# An antibody Fv against a bacterial amidohydrolase

A lone arginine sits in a loop of this site on a bacterial amidohydrolase. The site also takes in strands bearing histidines, acidic residues and a tryptophan, and a helical stretch bearing a tyrosine and a methionine.

Target sequence: MLGYDAHVHEVRSGVSGDDLRRVGEIAYEERMSYLGTLLSRRVAYVPYRTWVDKLLSASEDRRVELLHDGGYPYLFHARGEEIKSNFSTAGVSAIAALSNDTWYLVEAWDQS

Starting Fv: VH: QVQLQESGPGLVKPSQTLSLTCSFSGFSLSSSSSPVGWIRQPSGKGLEWLAYIIKKGDKIYNPSLKSRLTISKDTSKNQVSLKITSVTAADTAVYFCARLQPLAFFYWGQGTLVTVSS VL: DIQMTQSTSSLSASVGDRVTITCRASQRVSSYVAWYQQKPGKAVKLLIYYTDILASGVPSRFSGSGSGTDYTLTISSLQQEDFATYFCQQGQSGLLTFGQGTKLEIK

Predicted structure:
């Protein structure tokens, strides 16, 4: 069982889906800097001992967009409803407060 | 418990190659996703990040030193190594290895002094 | 490159004082800031990561805050063992940089 350290961010107004998908084409040493230009603020932090299994399953079903695979970090673009479903047992009030219909950026770092 | 220990030559002559090894206990390089990196500190000065290596084998280097640095890992020995070519007196420093987790260094070695002198 | 500037190289304080150490980034860093404590002859110790999250085993008198380019480490009631050098570090880019350090000395 792997644990993840997860951050949920709002995406800047005017950022396109193509801008987000380009993240997966950016080399590791530039990726987080590039991503930072697309984000406005962090809205939630989920400490380690959480998992991303439901977000991964949802990405296979195309309800969630997987922007970067591999867990260092995983990057998802997802509606608040899917994020809440994945992190529902973490007991984080900021997760519960997410808007169901808003799309957020989730970055999840493997802590194993 | 996680422990890191640096091993180095102590003394290196100018123009030679400096080689450092970081040995670990309490975690395995083959099973860990977290990067291992190197930081140095010249006497009386601040900390300078040099490089790190992640599980997939990607190597990230400080751009100001990239042409002289090589980081590698040996999963069978549970070790990470750093080489610095063409050393000068400016490379005299204490060298630390550390485990990187969410872009911060959680576990540091005690450091090993390397002196570059003729 | 993102530069981290600690404008104060040394700072004198007394036991019991509230101490604030500041760090400024050359460009916006989205909360990927860490703080470290270094004492002579001791391992470097992580205090704070992601701006305001206390590392395991760190006393609650330490706290972090900040946003954008301006970040602070606060010690609410200085103890004898807190006299050390403190470094900030950014991780917004995959290219990590440290501030130059602030030495906290006995007044």
């Amino acid at each position: 069982m792997l644990g993840y350290d997860a951050h949920v961010h709002e995406v800047r107004s005017g950022v396109s889906g193509d801008d987000l998908r380009r993240v997966g084409e950016i080399a590791y040493e530039e990726r987080m800097s590039y991503l930072g230009t697309l984000l406005s603020r962090r809205v939630a932090y989920v400490p380690y001992r959480t998992w991303v299994d439901k977000l991964l399953s949802a990405s296979e079903d195309r309800r969630v967009e997987l922007l970067h695979d591999g867990g260092y970090p995983y990057l998802f673009h997802a509606r608040g409803e899917e994020i809440k479903s994945n992190f529902s047992t973490a007991g984080v009030s900021a997760i519960a407060a997410l808007s169901n219909d808003t799309w957020y950026l989730v970055e999840a770092w493997d802590q194993s | 418990q996680v422990q890191l220990q640096e091993s180095g030559p102590g003394l290196v002559k100018p123009s030679q190659t400096l080689s450092l090894t970081c040995s670990f206990s309490g975690f395995s390089l083959s099973s860990s996703s977290s990067p291992v990196g190197w930081i140095r500190q010249p006497s009386g000065k601040g900390l300078e990040w040099l490089a790190y290596i992640i599980k997939k084998g990607d190597k990230i280097y400080n751009p100001s030193l990239k042409s002289r640095l090589t980081i590698s890992k040996d999963t069978s020995k549970n070790q990470v190594s750093l080489k610095i070519t063409s050393v000068t007196a400016a490379d005299t420093a204490v060298y630390f290895c550390a485990r990187l987790q969410p872009l911060a260094f959680f576990y540091w070695g005690q450091g090993t002094l390397v002196t570059v002198s003729s | 490159d993102i530069q981290m500037t600690q404008s104060t190289s040394s700072l004198s304080a007394s036991v019991g004082d509230r101490v604030t150490i500041t760090c400024r980034a050359s460009q916006r860093v989205s909360s990927y800031v860490a703080w470290y404590q270094q004492k002579p002859g001791k391992a470097v110790k992580l205090l704070i990561y992601y701006t305001d999250i206390l590392a395991s085993g760190v006393p609650s008198r330490f706290s972090g805050s900040g946003s954008g380019t301006d970040y602070t480490l606060t010690i609410s009631s200085l103890q004898q063992e807190d006299f050390a050098t403190y470094f900030c570090q950014q991780g917004q880019s995959g290219l990590l940089t440290f501030g130059q350090g602030t030495k906290l000395e006995i007044k």

The structures and binding outcomes here are predictions, with no experimental measurements behind them. Each design was made from the best one so far, called the reference, and compared with it. Numbering is sequential along each chain.

## The target's strands and their neighbours

The first design changed light-chain Ile53 to Thr and ranked lower. In CDR-L2, the isoleucine had rested against target Tyr45. The threonine could not be placed reliably, so a loss of nonpolar contact is only a plausible explanation.

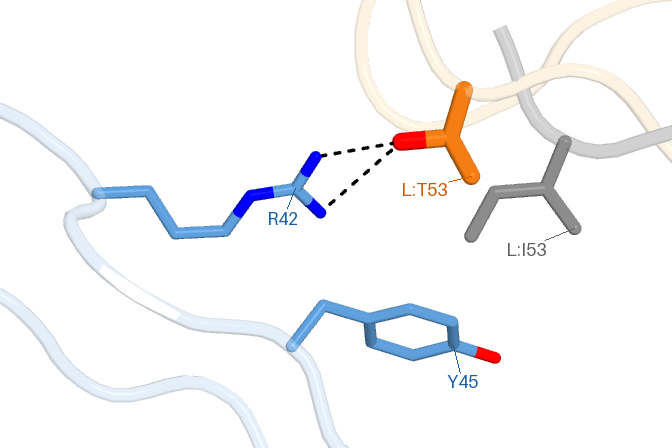
Light-chain Ile53 to Thr near target Arg42 and Tyr45, with the old side chain gray, the new one orange and target residues blue. Only one of the repeated predictions is pictured each time, with dashes for its possible hydrogen bonds; the text goes by what most predictions agree on, which may be fewer bonds.

Heavy-chain Pro102 to Ile, with light-chain Ser30 to Ile, ranked higher and became the reference. The proline had touched target Gln111; its replacement also reached Asp5 and Trp109 and made a backbone hydrogen bond to Tyr72. Light-chain Ile30 settled against target Gly36, which the serine had only grazed. Either mutation could have helped by burying more surface.

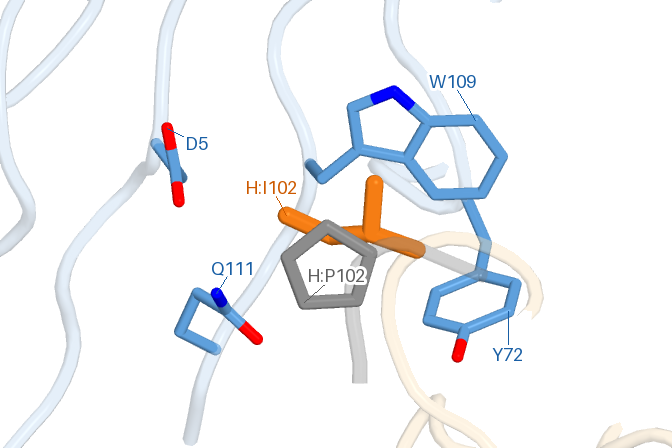
Heavy-chain Pro102 to Ile, with target Asp5, Tyr72, Trp109 and Gln111.

Pairing heavy-chain Gln101 to Thr with light-chain Tyr32 to Trp left the ranking about level, and neither was kept. The threonine gave up hydrogen bonding to target Gln111. The tryptophan stayed on target Met32, lost Trp109, and lay against Glu107 without the tyrosine's hydrogen bond.

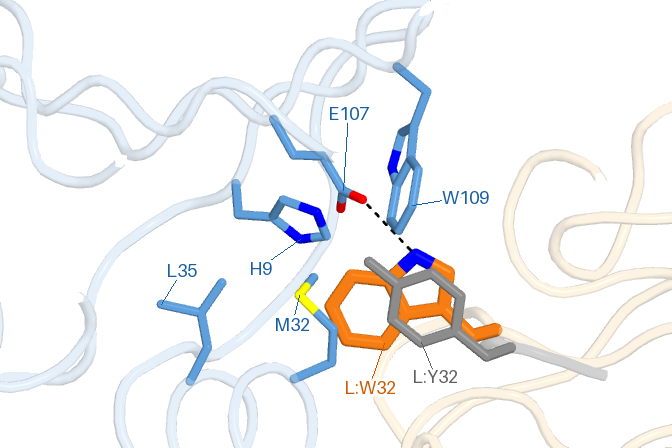
Light-chain Tyr32 to Trp, with target Met32, Glu107 and Trp109.

Light-chain Tyr32 to Leu was expected to give a stronger binder and was carried forward. Leucine kept the contact with target Met32 while giving up Trp109 and the hydrogen bond to Glu107. Those losses do not explain the gain, but they suggest that the bond was dispensable.

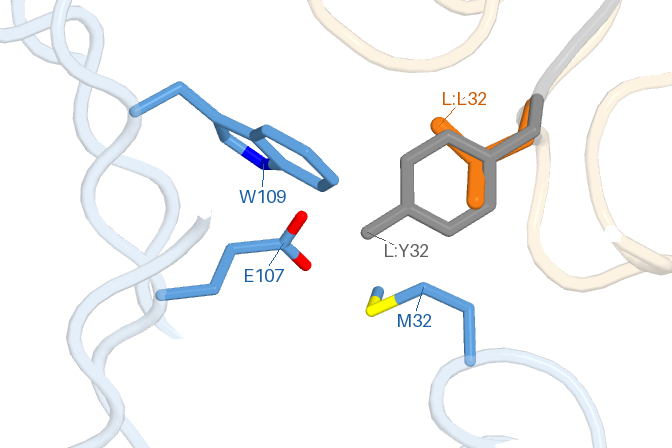
Light-chain Tyr32 to Leu, with target Met32, Glu107 and Trp109.

With light-chain Tyr50 to Lys and Asp52 to Pro, the design ranked far lower. The tyrosine had lain against target His7, Arg42 and Glu107 and hydrogen-bonded to His9 and Glu107. Lysine formed a salt bridge with Glu107 but put positive charge near Arg42, just as proline removed the aspartate's salt bridge to that arginine. Repulsion and lost contacts probably both contributed.

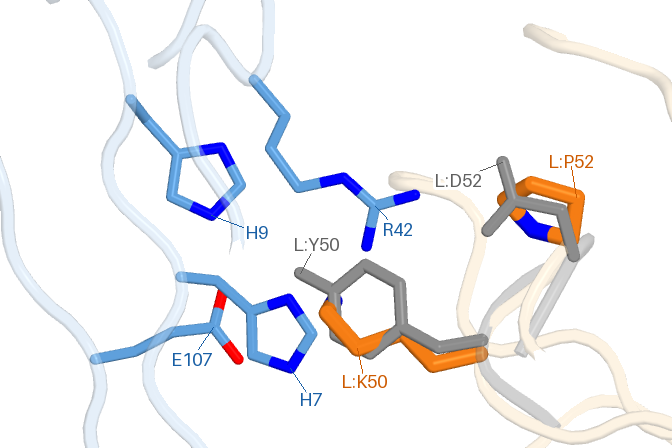
Light-chain Tyr50 to Lys and Asp52 to Pro, with target His7, His9, Arg42 and Glu107.

## The target's helix and C-terminal end

Changing light-chain Gly94 to His was expected to make a weaker binder. This CDR-L3 glycine had shared a backbone-to-backbone hydrogen bond with target Glu29. Histidine bonded to the backbone of Tyr28 instead and touched more of the helix, but heavy-chain Leu103 and light-chain Gln92 lost their contacts with target Met32. The added bulk may have disturbed a close fit.

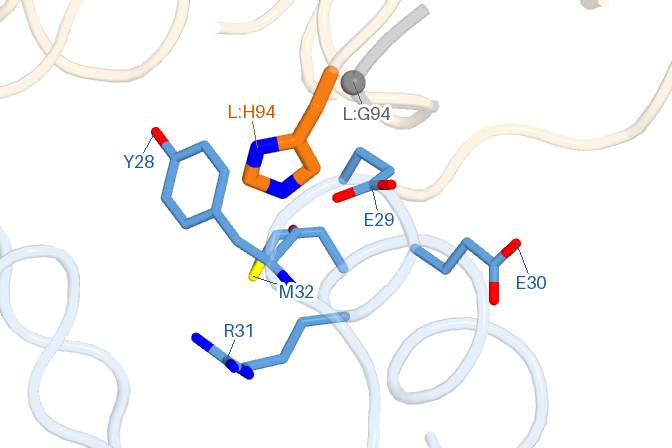
Light-chain Gly94 to His, with target Tyr28, Glu29 and Met32.

Heavy-chain Pro35 to Ile made little difference to the ranking, so the reference stood. The proline's contact with target Tyr72 disappeared and the isoleucine merely brushed Tyr28. Heavy-chain Leu103 gained contact with that same Tyr28, perhaps compensating.

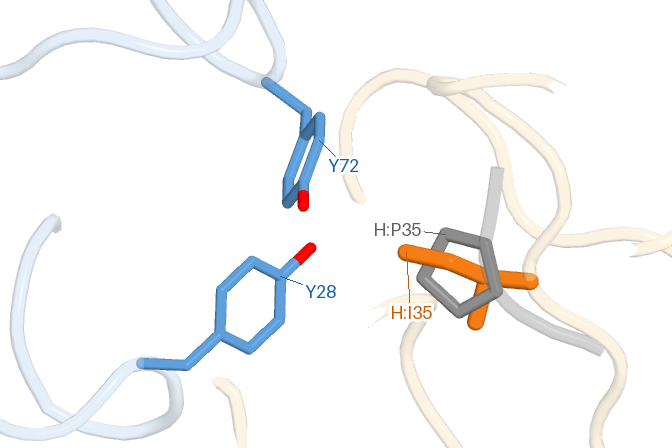
Heavy-chain Pro35 to Ile, with target Tyr28 and Tyr72.

A design combining heavy-chain Pro35 to Gly and Gln101 to Arg ranked far lower. Arginine preserved a hydrogen bond to target Gln111 and added a salt bridge to Asp5. However, the new glycine made no lasting contact, and light-chain Gly94 lost its bond to target Glu29. Glycine may have loosened CDR-H1, though neither mutation was tested alone.

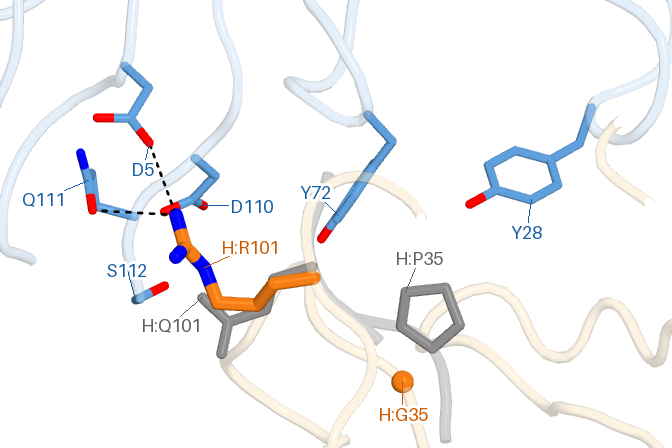
Heavy-chain Gln101 to Arg and Pro35 to Gly, with target Asp5, Tyr28, Tyr72 and Gln111.

Heavy-chain Ser34 to Leu, together with light-chain Gly94 to Asn, ranked lower. Leucine exchanged a hydrogen bond to target Tyr72 for glancing contact with the target's C-terminal residues. Asparagine, like histidine, bonded to the backbone of target Tyr28 in place of Glu29, and the same neighbouring contacts with Met32 vanished.

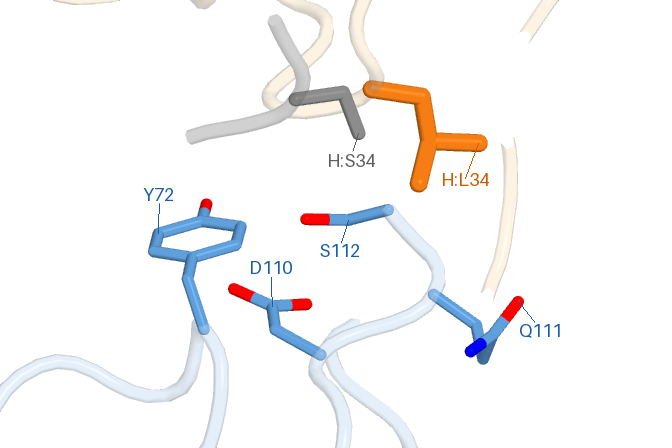
Heavy-chain Ser34 to Leu, with target Tyr72, Asp110, Gln111 and Ser112.

## Around the target's arginine loop

Light-chain Ser31 to Asp ranked about the same as the reference and was not retained. The serine had no consistent contact, and the aspartate only skimmed target Arg42 despite their opposite charges.

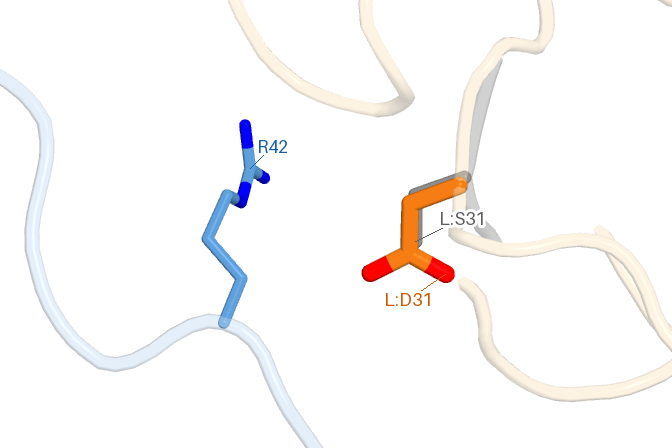
Light-chain Ser31 to Asp, with target Arg42.

When light-chain Ser31 to Asp came with heavy-chain Lys55 to Trp, the design ranked higher and became the reference. This time the aspartate formed a salt bridge with target Arg42. The tryptophan, replacing a lysine with no steady partner, lightly touched target Tyr72. Since the aspartate alone had changed little, the gain seems to have needed the tryptophan, although its slight contact does not show why.

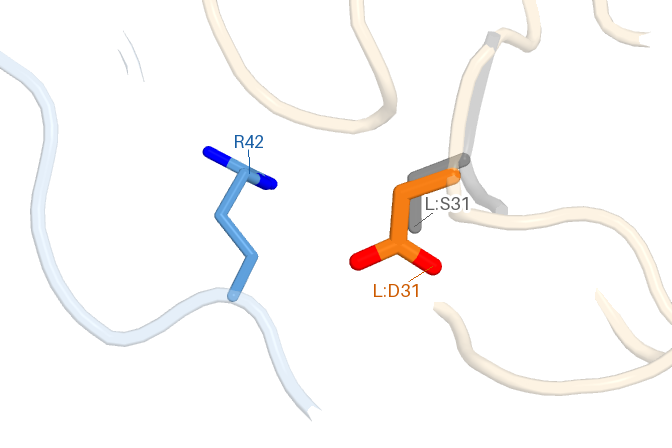
Light-chain Ser31 to Asp in the paired design, with target Arg42.

Light-chain Ile30 to Asn and Tyr50 to Thr were together expected to make a much weaker binder. Asparagine replaced nonpolar contact at target Gly36 with a hydrogen bond to its backbone. Threonine reached only target His7, abandoning His9, Arg42 and Glu107. This again suggested a need for the tyrosine's ring and hydroxyl, though the asparagine may share the blame.

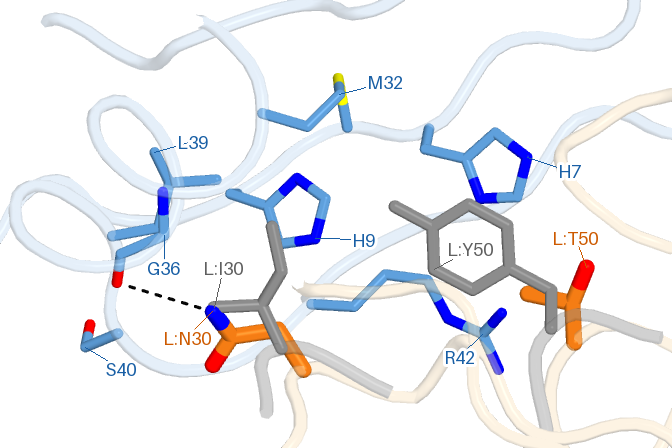
Light-chain Tyr50 to Thr and Ile30 to Asn, with target His7, His9, Gly36 and Arg42.

Next came light-chain Val29 to Ile and Ile30 to Leu, which ranked higher and were both kept. Position 29 had no stable target contact before or after. Leu30 still met target Gly36 and also reached His9, Leu39 and Ser40, so branching farther from the backbone may suit this patch. Light-chain Asp31 lost its salt bridge, which was evidently not essential.

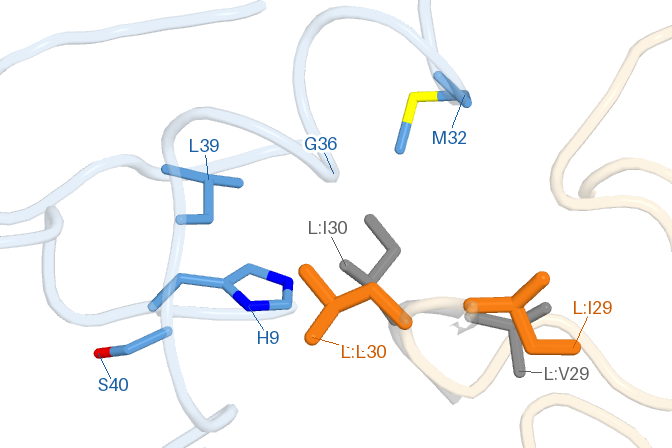
Light-chain Ile30 to Leu and Val29 to Ile, with target His9, Gly36, Leu39 and Ser40.

Light-chain Asp52 to Arg with Ile53 to Phe ranked far lower. Phenylalanine kept contact with target Tyr45 and added Arg42, but position 52 now faced that arginine with a like charge instead of a salt bridge. Light-chain Tyr50 also lost its hydrogen bonds to target His9 and Arg42. Charge reversal is the likelier cause, though it was not isolated.

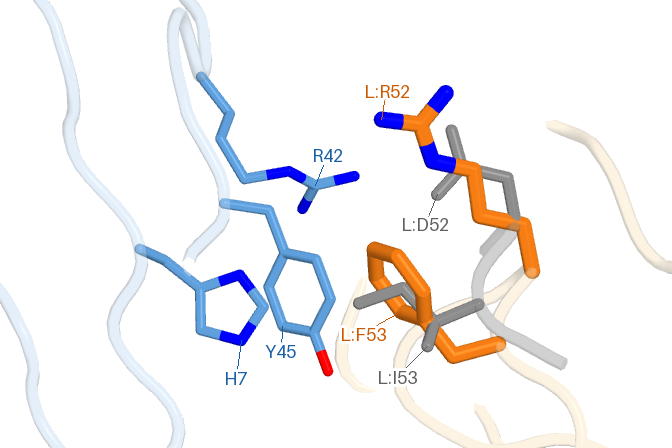
Light-chain Ile53 to Phe and Asp52 to Arg, with target His7, Arg42 and Tyr45.

## The CDR3 loops

Reverting heavy-chain Ile102 to Pro was expected to yield a weaker binder. Isoleucine had spanned target Asp5, Trp109 and Gln111, whereas proline touched only Trp109. Made alone, this mutation showed that the isoleucine mattered to the ranking, probably through its longer reach.

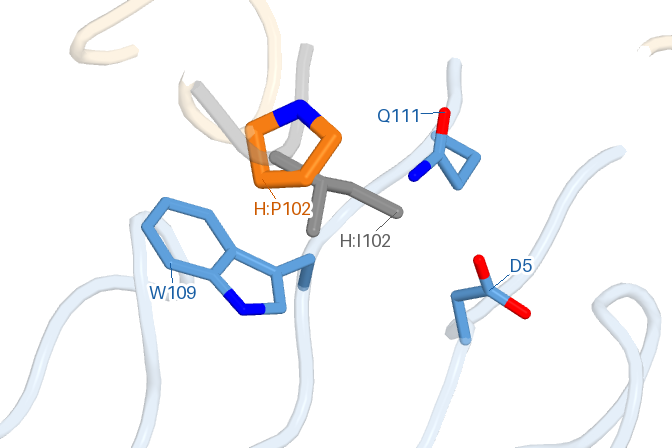
Heavy-chain Ile102 to Pro, with target Asp5, Trp109 and Gln111.

Light-chain Gly94 to His, tried on the newer reference, again ranked lower. Histidine once more traded the backbone bond with target Glu29 for one to Tyr28. The neighbouring contacts with target Met32 survived this time, leaving that trade as the common thread among the mutations at this position.

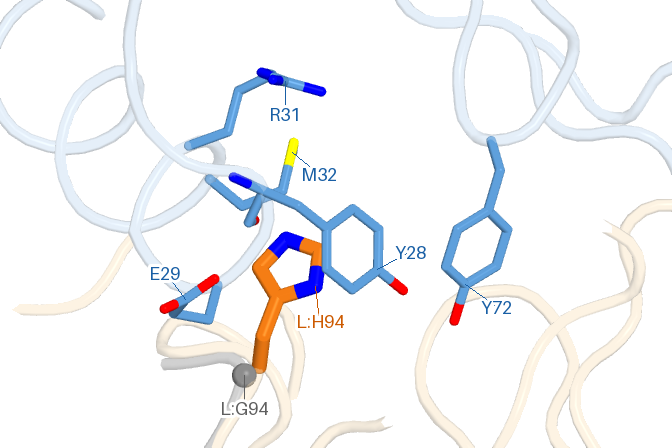
Light-chain Gly94 to His, with target Tyr28, Glu29, Arg31 and Met32.

## The whole interface

The best design was the reference established by light-chain Val29 to Ile and Ile30 to Leu. It also carried heavy-chain Trp55 and Ile102 and light-chain Asp31 and Leu32. It ranked far higher than the start, and its interface was predicted with confidence.

Final Fv: VH: QVQLQESGPGLVKPSQTLSLTCSFSGFSLSSSSSPVGWIRQPSGKGLEWLAYIIWKGDKIYNPSLKSRLTISKDTSKNQVSLKITSVTAADTAVYFCARLQILAFFYWGQGTLVTVSS VL: DIQMTQSTSSLSASVGDRVTITCRASQRILDLVAWYQQKPGKAVKLLIYYTDILASGVPSRFSGSGSGTDYTLTISSLQQEDFATYFCQQGQSGLLTFGQGTKLEIK

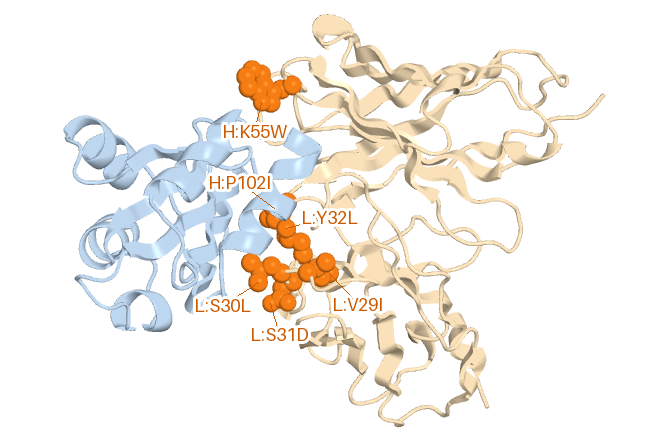
The final complex, with the target pale blue, the binder pale orange and side chains that differ from the start as orange spheres.

The predictions favor aliphatic side chains at several key positions: heavy-chain Ile102 across target Asp5, Trp109 and Gln111, light-chain Leu30 by target Gly36 and Leu39, light-chain Leu32 on target Met32, and light-chain Ile53 on target Tyr45. Around target Arg42, they favor a tyrosine at light-chain position 50 and a negative charge at position 52. Against the helix, they favor glycine at light-chain position 94, bonded backbone to backbone with target Glu29.

They disfavor positive charge near target Arg42, small polar residues at light-chain positions 50 and 53, and added bulk at light-chain position 94, though some of this evidence came from paired mutations. A new hydrogen bond or salt bridge did not reliably raise the ranking when established contacts were lost along with it.